Biochemist: Which surface of the target, a BrnT family toxin, does this minibinder cover?

Target: MNERQFLFEWDEAKASANLRKHDVSFELARTIFYDPGLLTVADLEHSQTEERWFSIGYAANGTMLSVVYLWSAAGPLTTKVRLISARKATPAEIRQYQENV

Starting binder: SKSEFEKKLIKHAEANRDAILKFIREAKESGDFEKKFAEFLAEFQKDNPVVGAKSLRLMVKLFQ

The predicted pose of the binder on its target:
């Protein structure tokens, strides 16, 4: 079975600022993309020239995170993800993730 | 009040209104919602590979 691959990238200065501000590393944030329950939407208000995307999911350490990113195709089964910011999910976002559908 | 995620979800769903409404009609006509949903998800993911089933179900729910 073919498996989708993710390639992650980010600006190191932004990663450092994000860690100082939110206490979340981008190395941890990238792990939410392997959560089978990941919630994802396009952020159309901030997508004038580049589509920004917003996801909520569990990171590898069990913390639920909210992550802002860009993506592009990097191959037939490969998606390149550029991380922009990451923080702990708010109570409202946790409730949204937990909603049965 | 609506969360920031829910605000984005509403706008994203409205941007795909025609495709979502077409799916809803076809699922009702077929009588097999889950089969039609799996087909819709696979097609939707061609242009939205970061969107999983849970998000798409939430978008569909907005129109029901």
């Amino acid at each position: 079975m073919n498996e989708r691959q993710f390639l992650f990238e980010w600006d190191e200065a932004k990663a450092s600022a994000n860690l100082r501000k939110h206490d979340v590393s981008f190395e941890l944030a990238r792990t939410i993309f392997y959560d089978p329950g990941l919630l994802t939407v396009a952020d159309l208000e901030h997508s004038q020239t580049e589509e920004r995307w917003f996801s909520i999911g569990y990171a590898a350490n069990g913390t639920m995170l909210s992550v802002v990113y860009l993506w592009s195709a990097a191959g037939p089964l490969t998606t390149k993800v550029r991380l922009i910011s990451a923080r702990k999910a708010t109570p409202a976002e946790i409730r949204q993730y937990q909603e049965n559908v | 009040s609506k969360s920031e995620f829910e605000k984005k979800l509403i706008k994203h769903a409205e941007a795909n209104r025609d495709a979502i409404l077409k799916f809803i009609r076809e699922a009702k006509e077929s009588g097999d919602f889950e089969k039609k949903f799996a087909e819709f998800l696979a097609e939707f993911q061609k242009d939205n590979p970061v969107v999983g089933a849970k998000s798409l179900r939430l978008m569909v729910k907005l129109f029901q």

Structural biologist: It covers a largely hydrophobic stretch of beta strands, neighbouring loops, and the C-terminal helix and tail, using its first and third helices and a loop. All structures and binding effects here come from computational prediction, not from experiment.

Biochemist: What does p.Phe5Ser do in the binder's first helix?

Structural biologist: The mutant ranks far worse than the start. Phe5 nestles among target Leu39, Val41, Phe54, Ile56 and Gln96. Serine reaches Phe54 and hydrogen-bonds to Gln96, which apparently cannot replace the ring's hydrophobic packing.

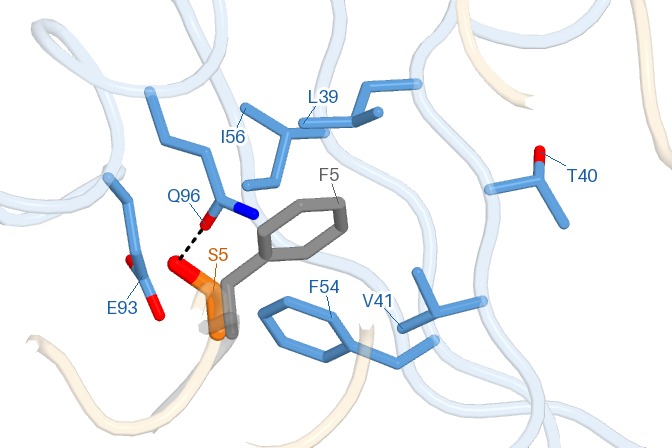
The p.Phe5Ser site with target Leu39, Val41, Phe54 and Gln96, showing the old side chain gray, the new one orange and target residues blue. Here and below, any dashes link polar atoms that lie close in one sampled model; the text counts only contacts that most of the models share.

Biochemist: And p.Ser55Phe, in the third helix?

Structural biologist: Predicted binding is far weaker. Ser55 hydrogen-bonds to the backbone of target Thr40. Phenylalanine lacks the hydroxyl and may be too bulky, though the mutant cannot be placed reliably on the target.

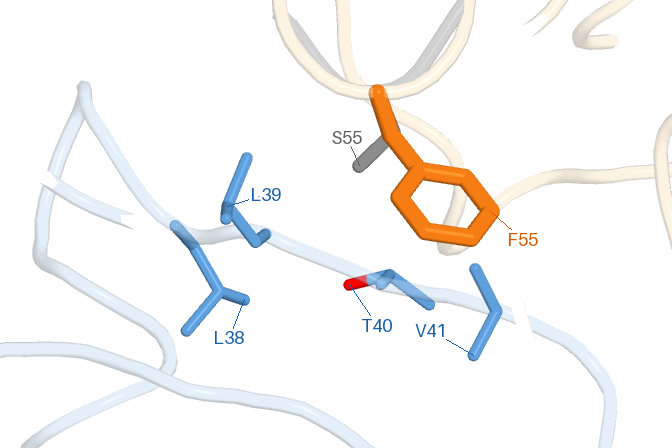
The p.Ser55Phe mutant laid onto the earlier design's pose, beside target Leu39, Thr40 and Val41.

Biochemist: What about p.Leu58Ile, along that helix?

Structural biologist: It ranks worse. Leu58 touches target Leu39 and Val101, while isoleucine keeps only Val101. Branching nearer the backbone probably makes Leu39 harder to reach.

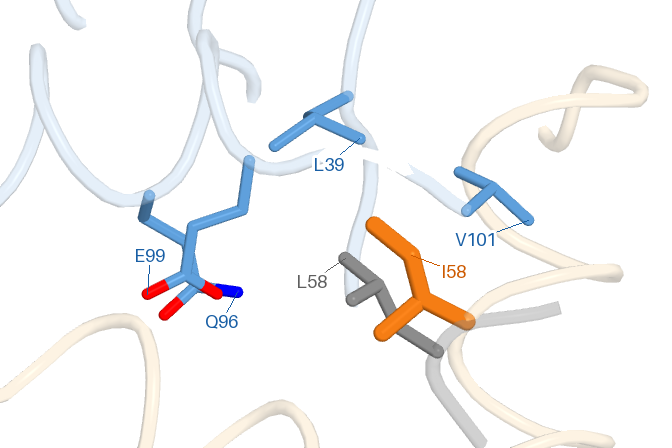
The p.Leu58Ile site with target Leu39 and Val101.

Biochemist: How does p.Lys54Arg fare, one turn earlier?

Structural biologist: It ranks better and becomes the best design so far. Like lysine, arginine lies against target Gly37 and Leu39 and hydrogen-bonds to the Tyr97 backbone. It also bonds to the Gly37 backbone, suggesting that its guanidinium bridges carbonyls well. Binder Lys8 gains a salt bridge to target Asp43 too.

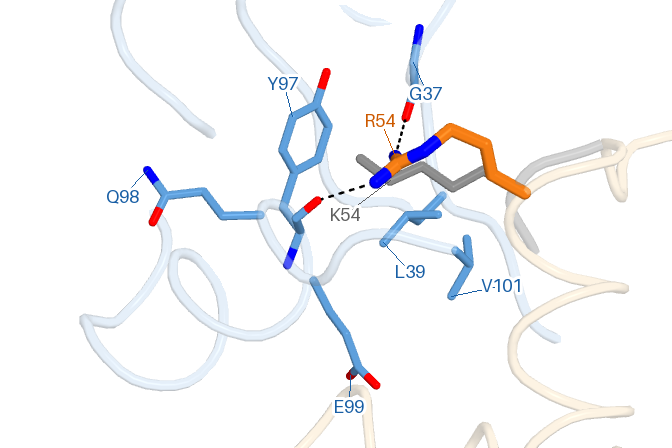
The p.Lys54Arg change among target Gly37, Leu39 and Tyr97.

Biochemist: With Arg54 kept, what does nearby p.Arg57Tyr do?

Structural biologist: This mutant is predicted to bind more weakly. Arg57 rests on target Val101, whereas tyrosine finds no lasting partner. Binder Lys61 also loses its salt bridge to target Glu99.

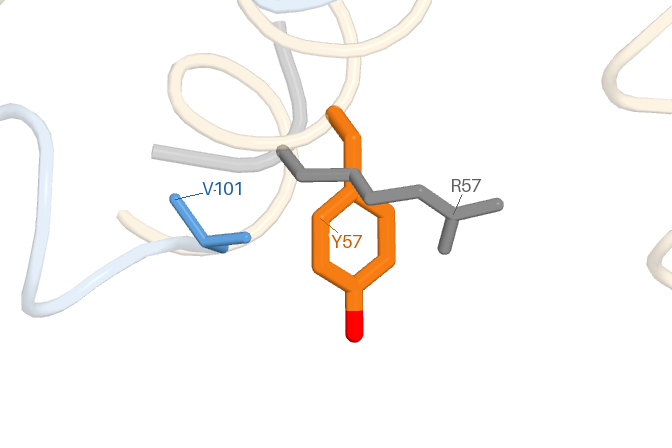
The p.Arg57Tyr site beside target Val101.

Biochemist: And p.His12Leu, in the first helix?

Structural biologist: It ranks about the same, so histidine stays. His12 touches target Val41, Ala42 and Trp53 and bonds to the Ala42 backbone; leucine retains only Trp53. New packing by the binder's loop against target Tyr69 and Thr79 may compensate.

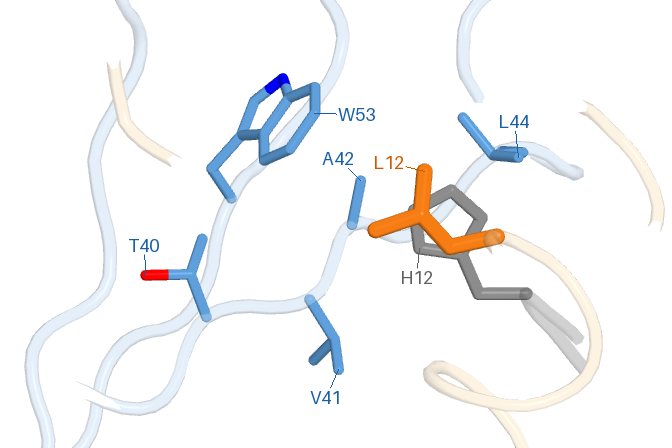
The p.His12Leu change with target Val41, Ala42 and Trp53.

Biochemist: What happens with p.Leu58Met?

Structural biologist: Predicted binding is tighter, and Met58 joins Arg54 in the best design so far. Methionine touches target Leu39 and Val101 just as leucine does, so the partners alone don't explain it. Its flexible, unbranched chain may fit them more comfortably.

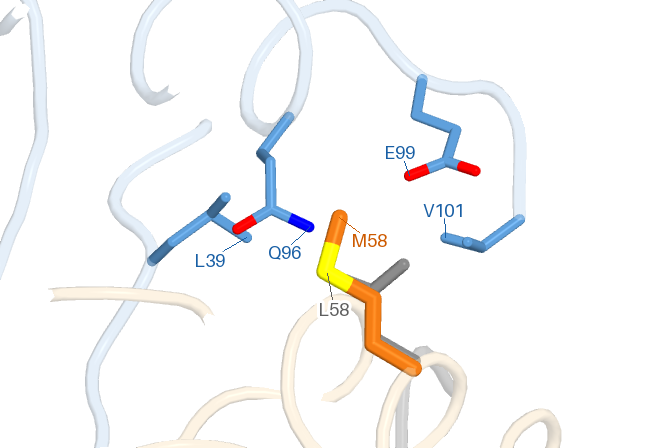
The p.Leu58Met site with target Leu39 and Val101.

Biochemist: On that background, how does p.Arg57Ala rank?

Structural biologist: Worse. Alanine still touches target Val101, but the bridge from binder Lys61 to target Glu99 disappears again. Arginine's length or charge may help position the target's tail.

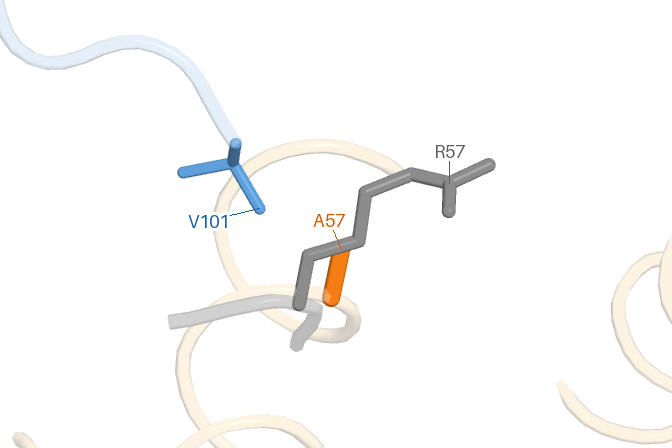
The p.Arg57Ala change beside target Val101.

Biochemist: What about p.Glu6Asp, in the first helix?

Structural biologist: It ranks far worse. Glu6 only grazes target Gln96, and the shorter aspartate actually hydrogen-bonds to it, while binder Lys61 loses its salt bridge. These contacts hardly explain so large a drop; aspartate's lower helix propensity might contribute.

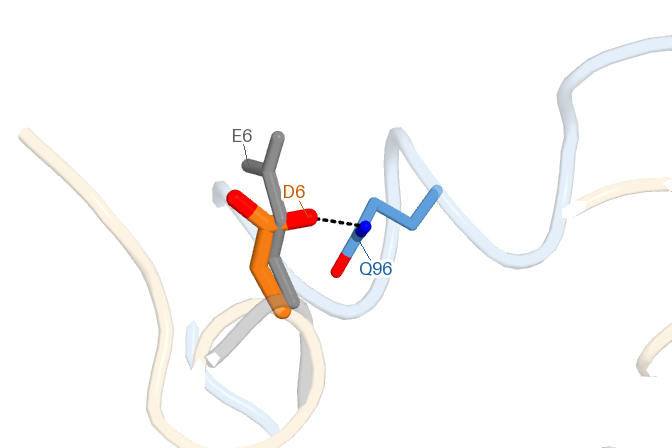
The p.Glu6Asp site with target Gln96.

Biochemist: And p.Phe5Ala, next door?

Structural biologist: The mutant is expected to bind far more weakly. Alanine merely brushes target Val41, Phe54 and Gln96, and binder Glu4 loses its salt bridge to target Arg87. As with serine, a small side chain seems unable to cover this hydrophobic patch.

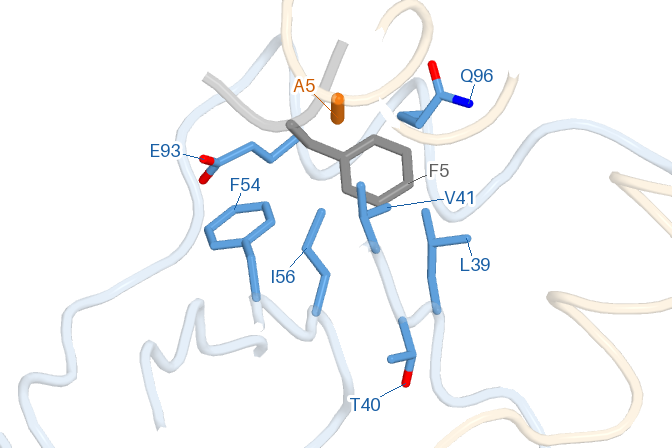
The p.Phe5Ala change among target Leu39, Val41, Phe54, Ile56 and Gln96.

Biochemist: What does p.Met59Leu do in the third helix?

Structural biologist: It ranks worse. Methionine's marginal contact with target Val41 goes, as do binder Glu4's contacts with target Phe54 and Arg87. With so little direct contact, the effect may be indirect.

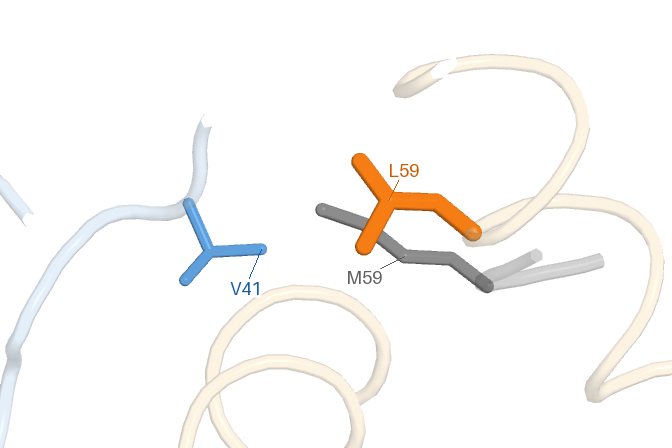
The p.Met59Leu site near target Val41.

Biochemist: How about reversing a charge with p.Glu6Lys?

Structural biologist: That ranks far worse. Both side chains only skim target Gln96, so local contacts offer no explanation. Binder Glu4 again loses its contacts, perhaps because the start of the helix shifts.

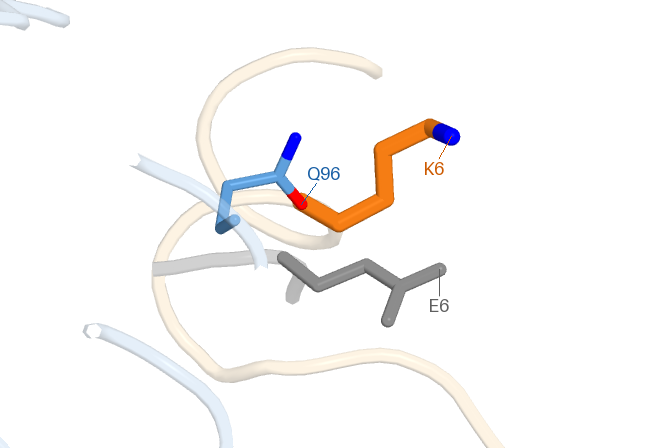
The p.Glu6Lys change beside target Gln96.

Biochemist: And p.Ala15Ile, further along the first helix?

Structural biologist: Weaker binding is predicted. Isoleucine settles against target Leu44, which alanine scarcely reaches, but binder Glu4's bridge to target Arg87 is lost. A beta-branched residue may sit awkwardly in this helix.

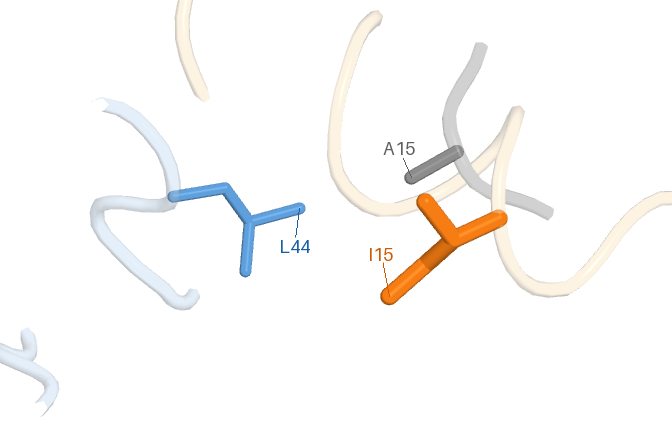
The p.Ala15Ile site with target Leu44.

Biochemist: What comes of p.Lys11Phe, one turn back?

Structural biologist: It ranks far worse. Lys11 lies along target Glu45 and forms a salt bridge with it. Phenylalanine touches target Leu44 and Glu45 but cannot pair with the acid, so charge probably matters more here than extra packing.

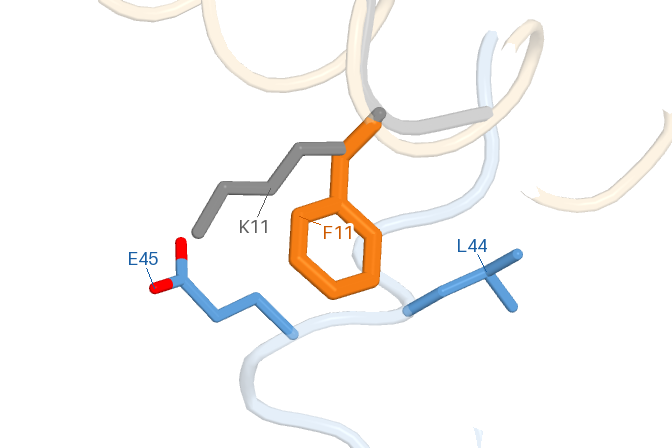
The p.Lys11Phe change with target Leu44 and Glu45.

Biochemist: And p.Lys61Gly, in the third helix?

Structural biologist: This one is predicted to bind more weakly. Glycine gives up the salt bridge to target Glu99, and binder Arg57 leaves target Val101. Glycine may also loosen the helix.

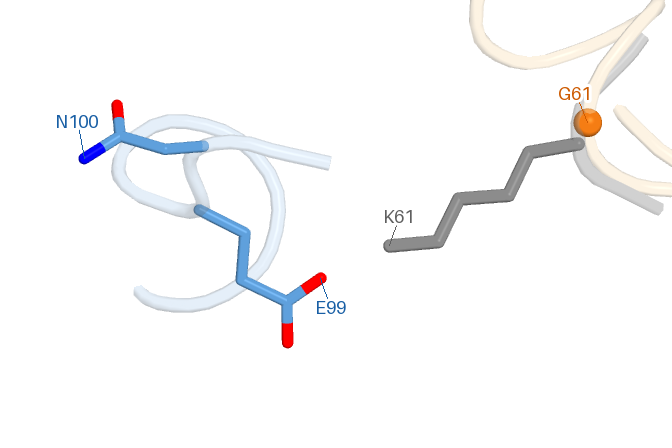
The p.Lys61Gly site near target Glu99 and Asn100.

Biochemist: In the binder's loop, what does p.Val50Tyr do?

Structural biologist: The ranking is essentially unchanged, so tyrosine isn't kept. Both residues touch target Thr40 and hydrogen-bond to it through their backbone. Tyrosine trades target Trp53 and Trp71 for Arg4, Phe6 and Thr79, with a hydrogen bond to Thr79, apparently an even exchange.

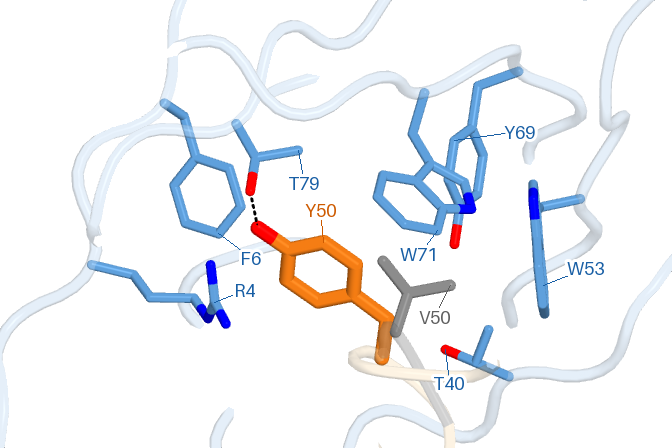
The p.Val50Tyr change among target Arg4, Phe6, Thr40, Trp53, Trp71 and Thr79.

Biochemist: And p.Val50Pro?

Structural biologist: It ranks better, and Pro50 enters the best design so far. Proline stays against target Trp53 and Trp71 but loses Thr40, including the backbone hydrogen bond. Binder Glu6 gains a hydrogen bond to target Gln96, while binder Lys61 loses its salt bridge. A stiffer loop may outweigh those losses.

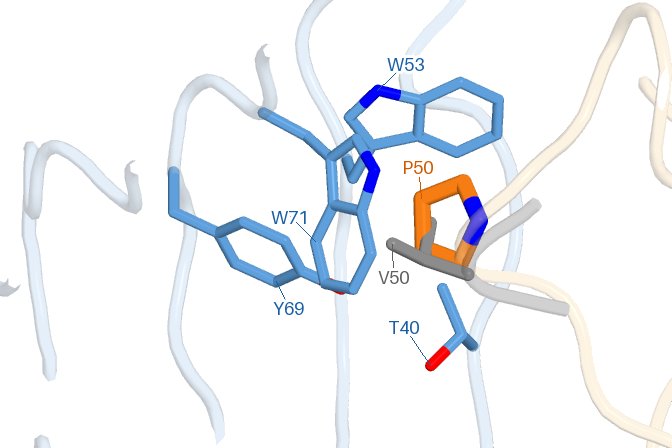
The p.Val50Pro site with target Thr40, Trp53 and Trp71.

Biochemist: How does p.Ala15Leu fare?

Structural biologist: It ranks about level, and alanine stays. Leucine makes fuller contact with target Leu44, but binder Lys11 loses its packing against target Glu45, possibly cancelling the gain.

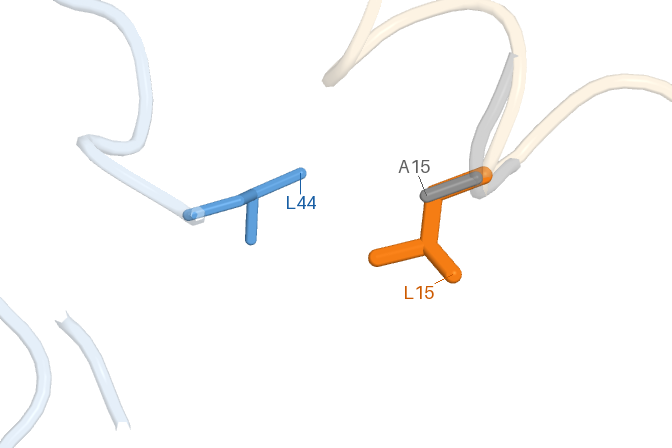
The p.Ala15Leu change beside target Leu44.

Biochemist: Which design is best overall?

Structural biologist: The one combining p.Val50Pro, p.Lys54Arg and p.Leu58Met. It ranks far better than the start, and its interface is predicted with confidence.

Final binder: SKSEFEKKLIKHAEANRDAILKFIREAKESGDFEKKFAEFLAEFQKDNPPVGARSLRMMVKLFQ

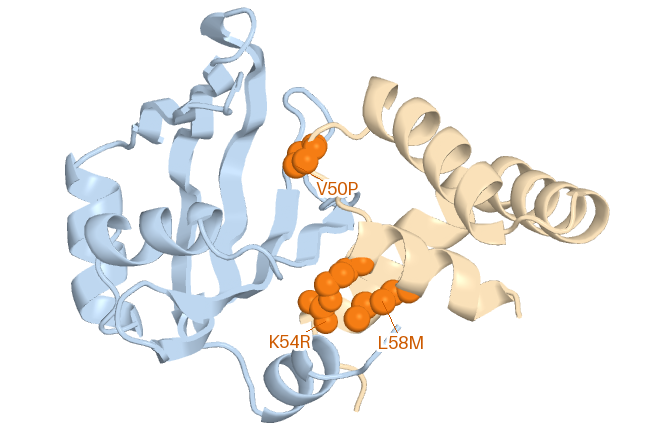
The whole final complex, with the target pale blue, the binder pale orange and the side chains of Pro50, Arg54 and Met58 as orange spheres.

Biochemist: So what does this target want from a binder?

Structural biologist: The predictions favor a large hydrophobic anchor, binder Phe5, on the patch around target Leu39, Val41, Phe54 and Ile56. They favor proline at binder position 50 against the target's tryptophans, arginine at 54 for backbone hydrogen bonds, and flexible methionine at 58 against target Leu39 and Val101. Position 55 suits a small hydrogen-bonding serine, and position 11 a positive charge facing target Glu45. Binder Arg57 and Lys61 are worth retaining near the target's tail, although the Lys61 salt bridge itself appears dispensable.

In the binder, the predictions argue against shrinking Phe5, putting aromatic rings at 11, 55 or 57, or using isoleucine at 15 or 58. They also favor keeping Glu6 and Met59, whose replacements rank worse despite how little those positions touch the target.